Target, the transcriptional regulator MraZ from Clostridium beijerinckii: MFIGEYQHALDPKNRIIVPAKLRDGLGNKFVITKGLDGCLYAYPLDEWRILEDKLKTLPLTNKDARSFVRFFFSGACEVELDKQGRGLIPQNLKEYAGIEKDIVSIGVLSRVEIWSKEKWSEYNESNIDFDSIAEKMNDLGI

Starting minibinder: SPTEAVKDLIADNYAVLWRIKEASEKNGVSPGVLRRFLVFIEEMAAKGYSSEEVRRVMERFLRKIQ

Computed backbone of the complex, before any changes:
Amino acid sequence: MFIGEYQHALDPKNRIIVPAKLRDGLGNKFVITKGLDGCLYAYPLDEWRILEDKLKTLPLTNKDARSFVRFFFSGACEVELDKQGRGLIPQNLKEYAGIEKDIVSIGVLSRVEIWSKEKWSEYNESNIDFDSIAEKMNDLGI
Amino acid sequence: SPTEAVKDLIADNYAVLWRIKEASEKNGVSPGVLRRFLVFIEEMAAKGYSSEEVRRVMERFLRKIQ
Repeated sequence: MFIGEYQHALDPKNRIIVPAKLRDGLGNKFVITKGLDGCLYAYPLDEWRILEDKLKTLPLTNKDARSFVRFFFSGACEVELDKQGRGLIPQNLKEYAGIEKDIVSIGVLSRVEIWSKEKWSEYNESNIDFDSIAEKMNDLGI
Repeated sequence: SPTEAVKDLIADNYAVLWRIKEASEKNGVSPGVLRRFLVFIEEMAAKGYSSEEVRRVMERFLRKIQ
């Protein structure tokens, strides 16, 4: 499982240096794709293959299901780390996530999230938004 | 395992996840609120809630943001 928040940056060649604590779990090869919430999701290859197999075998009779699969797989890219733990983030994924240089990588159970630091700071600070979500979840008996 | 439960959540509910993403964008729900919700349902799945229980939560959230 992935945990923790790690502030770092892309190098001048648009490579992420994967934090050491996340590197063991991700391995030297992993997949990044678009997150539903405007970040990038990174999955270890074995976790990705399991998810891919689950999604490929489901009937795609629903338009929303087809749209999700197209979104999630069309953005997917395998990343291989060099000996210094650096991997290239494709330009289309950088643009999707609004990443220029400064990034935050976050361990979230089964995946790593990669955020623009600017977006992370903006979205993570609002207590009003969080309290609203918590109230709604409590109202649902969770 | 918790990671298997999260993958099952996605596989069982990707159409609803897409609807939540689209409705969030159309109705100006901040990415931070959406992220917190996604983390919450993934934690539910990791704690052993069924896909049906999680889907009810997702459908309630969808109704609230539309």

All structures and binding outcomes described here were computed, not measured.

## Candidate 1

The first swaps were W18G + L34I + R35T + I41V. Binder W18 had lain against target D64, S67, F68 and F71. L34 and R35 had touched target D37, with R35 also reaching W115 and W120 and forming a salt bridge to E113. I41 had no regular partner.

By the model, this candidate was far less likely to bind than the starting design, which remained the parent sequence. It could not be placed reliably on the target. Replacing a broad aromatic ring with helix-destabilizing glycine was a plausible cause, though no swap was tested alone.

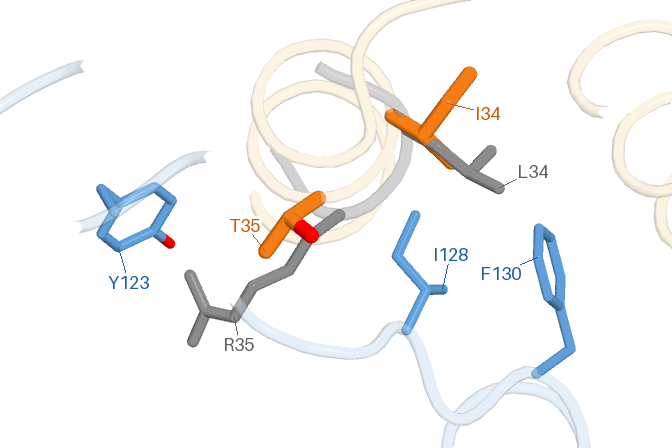
R35T + L34I near target Y123, I128 and F130, with the old binder overlaid on the new pose (old side chains gray, new orange, target blue). Here and below, any dashes link polar atoms that lie close in one sampled model; the discussion ignores those that don't recur across predictions.

## Candidate 2

Y14G + V39Y + V57W removed a ring that had rested on target L55, L58, A65 and F68. Binder V39 had grazed target V108, and V57 had touched I142.

A weaker binder was expected, so the swaps were dropped. Y39 hydrogen-bonded to target E113 and W57 kept I142, but G14 only brushed the surface, and binder R35 lost its salt bridge to E113. Glycine may have left too little packing and loosened helix 1.

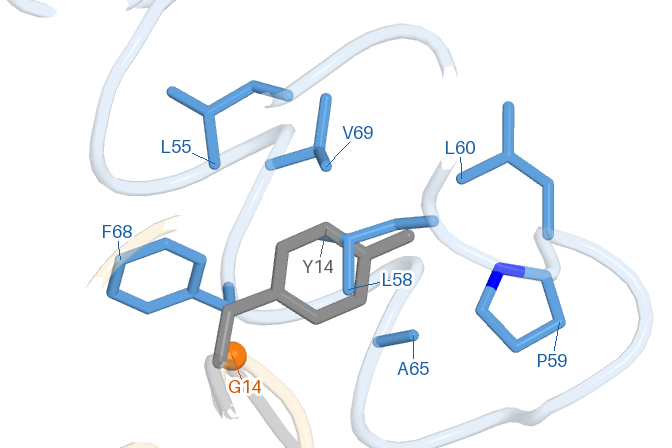
Y14G among target L55, L58, A65 and F68.

## Candidate 3

T3R + K7F changed the beginning of helix 1. T3 had touched target S110, while K7 had paired with target E47 and stretched along I50, L51 and K54.

The model rated this candidate slightly more likely to bind, and it became the parent sequence. R3 took over the salt bridge to target E47, and F7 covered the lysine's former neighbours plus Y43. The pair probably divided the work, with arginine supplying the charge and phenylalanine suiting the largely nonpolar patch beside it.

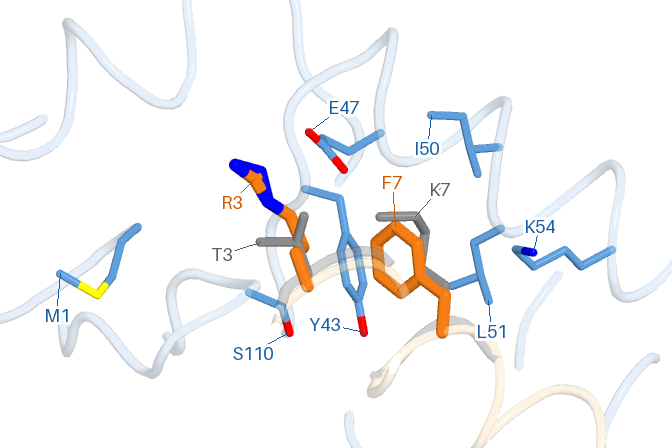
T3R + K7F with target Y43, E47, I50, L51, K54 and S110.

## Candidate 4

Next came R35S + R36K + R56E. R35 had contacted target D37, W115 and W120 and paired with E113. R36 had hydrogen-bonded to target N124 and leaned on F130, while R56 had no lasting contact.

Binding was slightly less likely, by the model, and the parent sequence stayed. S35 hydrogen-bonded to target D37 and kept W115, while K36 moved to I133. The new hydrogen bond may not quite have repaid the arginines' lost interactions in this setting.

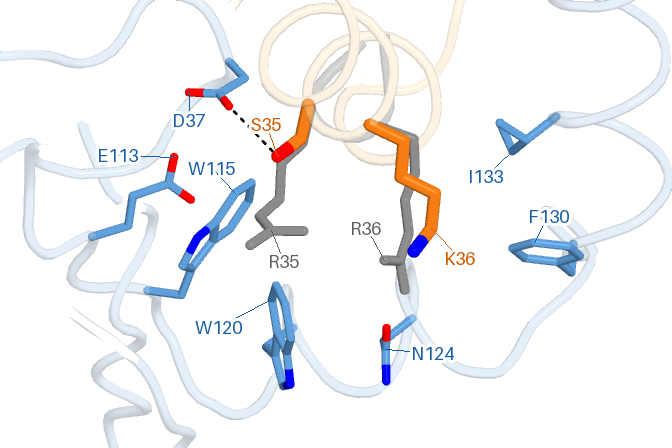
R35S + R36K beside target D37, E113, W115, N124, F130 and I133.

## Candidate 5

In K21R + L38M + F40Y, all three original residues had touched the target: K21 at L36 and F71, L38 at L36 and D37, and F40 at M137.

This was expected to be a much weaker binder and was discarded. R21 gained a hydrogen bond to target Y96 but left F71, M38 made only glancing contact, and Y40 had no consistent partner. Although each swap was chemically conservative, together they seemed to undo the close fit on these mostly hydrophobic surfaces.

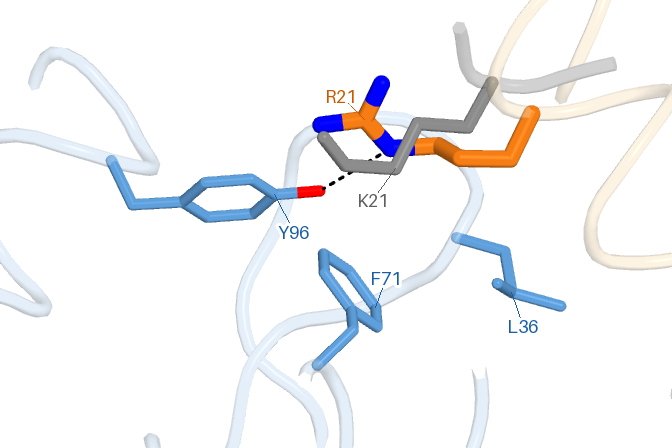
K21R with target L36, F71 and Y96.

## Candidate 6

E25Q + R35S + R36K again replaced the arginines facing target D37, E113, N124 and F130, this time along with a glutamate that had no stable contact.

The candidate was less likely to bind, by the model, and was not kept. S35 again hydrogen-bonded to target D37, K36 held F130 without the bond to N124, and Q25 stayed unengaged. Neutralizing position 25 apparently did not make up for the arginines.

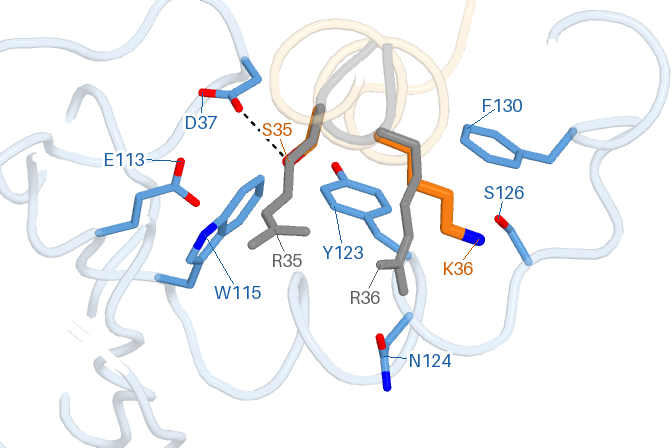
R35S + R36K near target D37, E113, W115, N124 and F130.

## Candidate 7

R35S + R36K was then tried alone, removing the side chains that had paired with target E113 and hydrogen-bonded to N124.

The prediction was for a weaker binder, leaving the parent sequence unchanged. S35 bonded to target D37, and K36 spread over Y123, I128 and F130. However, binder P31 left target Y123, and F37 and F40 both left M137, suggesting that helix 2 sat less well.

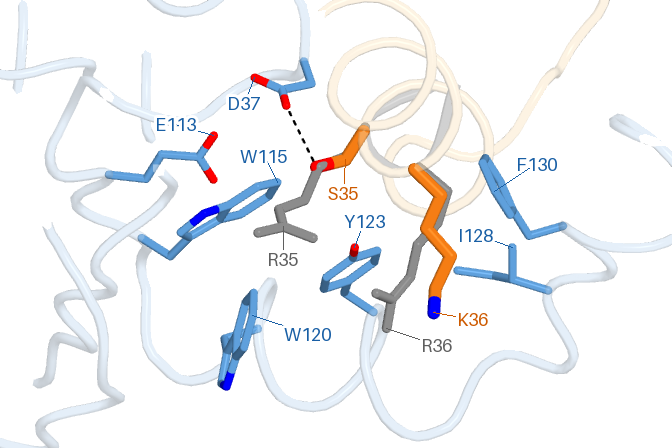
R35S + R36K among target D37, E113, Y123, I128 and F130.

## Candidate 8

Y14A + R35S + R36K combined the same arginine swaps with removal of the tyrosine, which in the parent sequence had touched target L58, A65 and F68.

This combination was expected to be a stronger binder and became the parent sequence. A14 retained target A65 and F68, S35 hydrogen-bonded to D37, and K36 lay against Y123 and F130. Binder A11 also gained target K54, and L17 gained F68.

Only Y14A separated this candidate from the previous one, so it earned the credit in this background. Alanine may have let helix 1 settle closer than tyrosine did, while providing the methyl group and helical stability that glycine lacks.

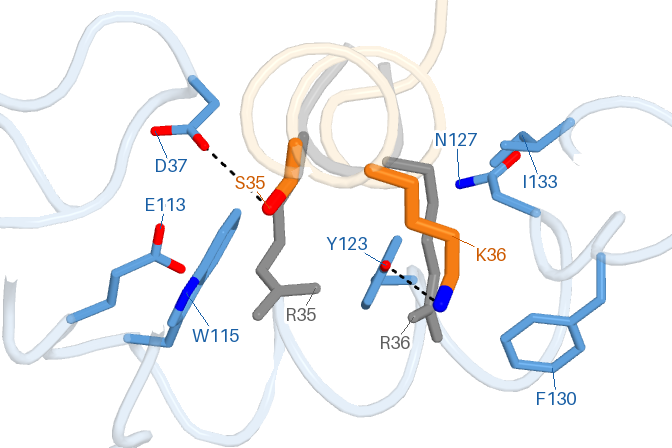
R35S + R36K with target D37, E113, W115, Y123 and F130.

## Candidate 9

E4H + A14V + G32W + L38K altered helices 1 and 2. On the target, E4 had formed a salt bridge with K54, A14 had touched A65 and F68, the G32 backbone had bonded to Y123, and L38 had met L36 and D37.

The model made binding far less likely and gave no dependable pose, so the swaps were abandoned. Crowding at positions 14 and 32, or a charge against target L36, could have contributed, but there were no reliable contacts to check.

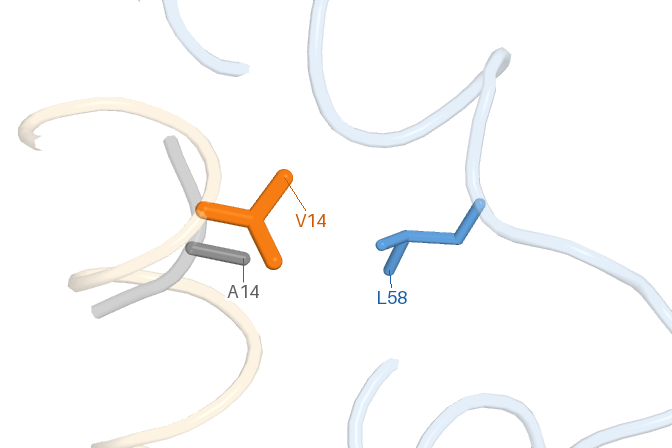
A14V near target L58, with the old binder overlaid on the new pose.

## Candidate 10

I41L + K47E changed two helix 2 residues, neither of which had consistently touched the target.

The candidate was about as likely to bind as the parent sequence, by the model, and did not replace it. Neither new side chain found a partner. Elsewhere, binder K36 traded target F130 for I128 and backbone bonds to S126 and N127, while R19 lost its salt bridge to D64. These gains and losses may have cancelled.

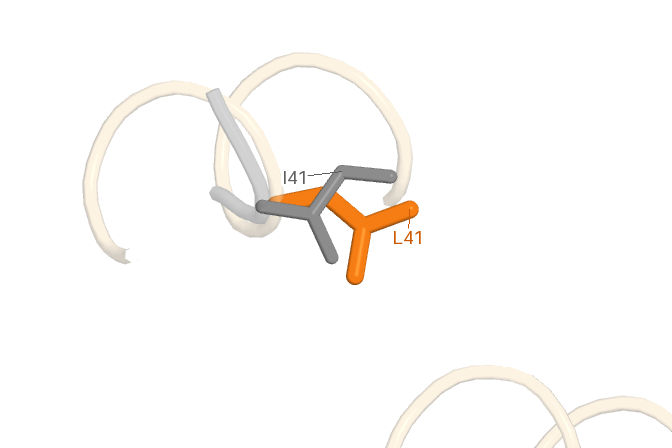
I41L, with no target residue near enough to draw.

## Candidate 11

In S30L + S35N + V39F + E53W, the old S35 had bonded to target D37 and touched W115, and V39 had rested on V108. S30 and E53 had lacked regular partners.

Expected to bind more weakly, this candidate was set aside. All four new residues reached the target: L30 at D129, N35 through hydrogen bonds to D37, Y41 and E113, F39 at L109, and W53 at I142. Yet helix 1 lost packing against target L51, A65 and L36, which perhaps mattered more than the additions.

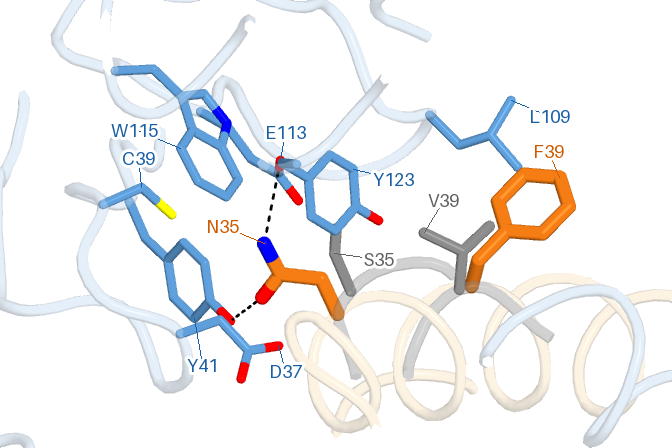
S35N + V39F beside target D37, Y41, L109, E113 and W115.

## Candidate 12

K47E + R56E reversed two binder charges at positions without persistent target contacts.

Predicted binding was essentially unchanged, and the parent sequence was retained. Binder E47 stayed free of the target, and E56 merely skimmed target I142. These charges probably lay too far toward the edge of the interface to matter much.

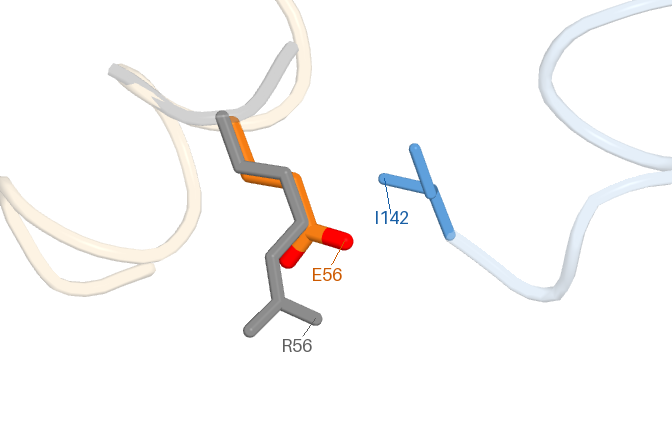
R56E near target I142.

## Candidate 13

R3K + F7N + L34Y + E43L followed. R3 had paired with target E47, and F7 had covered the patch around Y43, I50 and L51. L34 had touched target D37, and E43 had grazed L109.

By the model, the result was less likely to bind, and it was not carried forward. The pose shifted. K3 kept the salt bridge, N7 hydrogen-bonded to target E47 and S110, Y34 bonded to the L36 backbone, and L43 met F130. Small, polar asparagine was probably a poor substitute for a ring on that nonpolar patch, though its effect was not isolated.

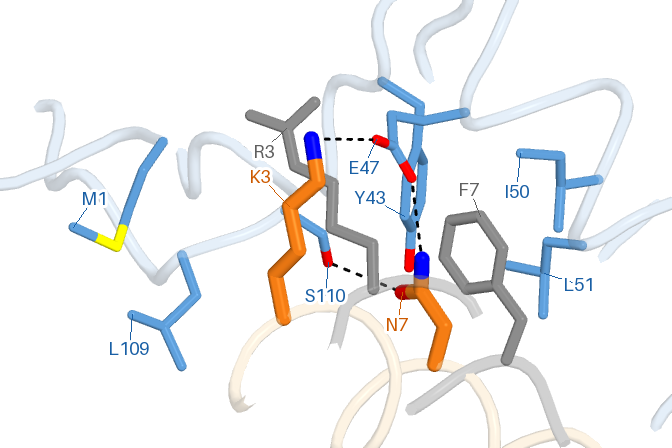
R3K + F7N with target Y43, E47, I50, L51, L109 and S110.

## Candidate 14

A14I + S30L enlarged the alanine facing target A65 and F68, along with a loop serine that had no steady partner.

A far weaker binder was predicted, and the parent sequence stood. I14 additionally reached target L58, and L30 found I128, but binder I10 lost target L51 and F68, and F7 lost K54. Branched isoleucine may have propped helix 1 away from the surface. That would fit the earlier tyrosine and valine results, although S30L could share the blame.

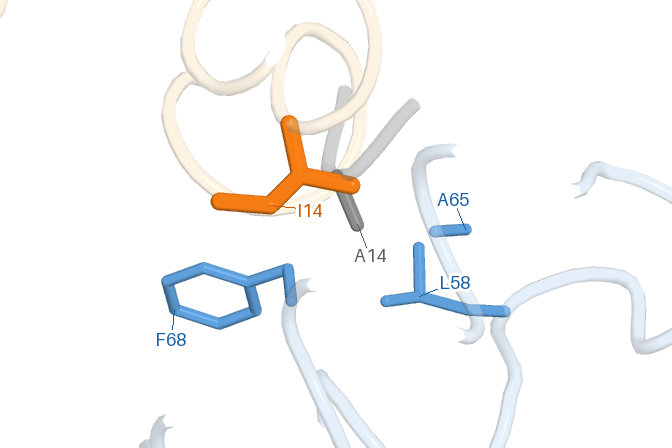
A14I against target L58, A65 and F68.

## Candidate 15

L9S + I41L + K47E + R56E changed four binder residues, none in sustained contact with the target.

This candidate was slightly more likely to bind, by the model, and became the parent sequence. The new residues also lacked steady contacts. Binder E42 gained a hydrogen bond to target S110 and A14 lost A65, which did not clearly explain the gain. Only L9S was previously untried, but the other three had never been combined, so it could not take sole credit.

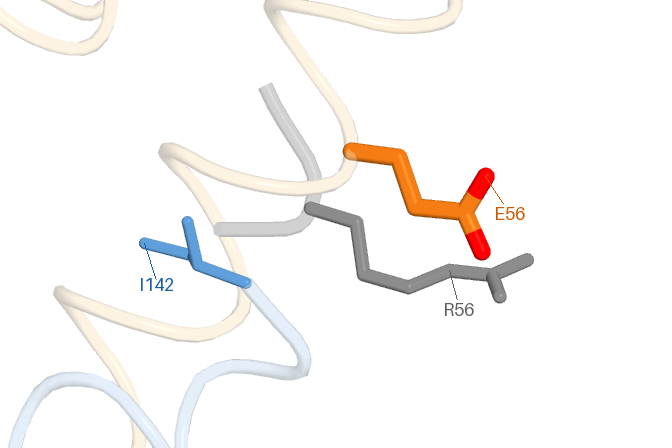
R56E beside target I142.

## Candidate 16

R3T + K21F + F40Y + E42D replaced four interface residues. On the target, R3 had paired with E47, K21 had touched L36 and F71, F40 had met M137 and I142, and E42 had bonded to S110 and paired with R111.

Binding became much less likely, by the model, and the swaps were rejected. No trustworthy pose emerged. Threonine lacked the charge to pair with target E47, and aspartate may have been too short for R111. Positions 21 and 40 had also changed together in candidate 5, making both suspect without separating them.

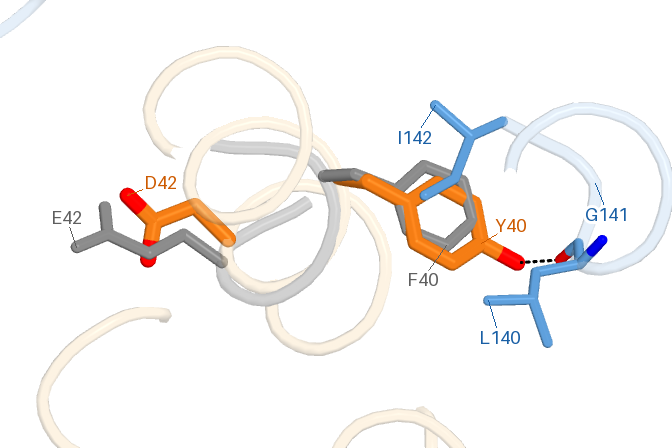
F40Y + E42D near target L140, G141 and I142, with the old binder overlaid on the new pose.

## Candidate 17

In F7W + I10R + F37I + F40K, the old F7 had covered target Y43, E47, I50, L51 and K54. I10 had touched target L51 and F68, F40 had touched M137 and I142, and F37 had no regular partner.

The candidate was expected to be a much weaker binder and was dropped. It adopted a different pose, with W7 disengaged, R10 at target N138 and I142, and I37 and K40 on V108 and L109. K40 also sat near the like charge of target R111. Charges at two hydrophobic contact positions probably disfavored the original arrangement.

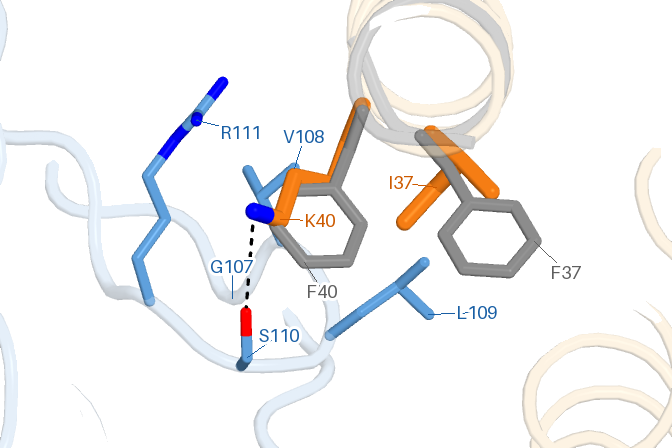
F37I + F40K near target V108, L109, S110 and R111, with the old binder overlaid on the new pose.

## What the predictions favored

Candidate 15 was the best overall and, by the model, far more likely to bind than the start, with a confidently predicted interface. It carried T3R + K7F + L9S + Y14A + R35S + R36K + I41L + K47E + R56E.

Final sequence: SPREAVFDSIADNAAVLWRIKEASEKNGVSPGVLSKFLVFLEEMAAEGYSSEEVREVMERFLRKIQ

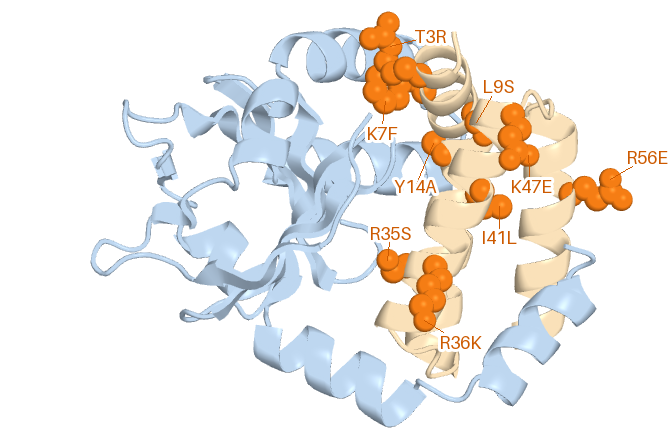
The final complex, with the target pale blue, the binder pale orange and side chains differing from the start as orange spheres.

On helix 1, the predictions favored a positive residue at position 3 for target E47, followed by a nonpolar face. Binder F7, I10, L17 and W18 covered target Y43, I50, L51, L36, F68 and F71, helped by the long chain of K21. Position 14 did best with alanine, apparently because it left its neighbours room to pack.

On helix 2, the favored design placed hydrophobic L38 against target L36, F40 against M137 and I142, and acidic E42 against R111. S35 offered a hydrogen bond to target D37, but R35S + R36K came out ahead only alongside Y14A.

The predictions disfavored candidates with glycine at binder positions 14 or 18, branched residues at 14, tyrosine at 40, or polar or charged replacements at 7, 10, 38 and 40, although all of these came with other swaps. Extra contacts elsewhere generally did not compensate for disturbed packing along helix 1.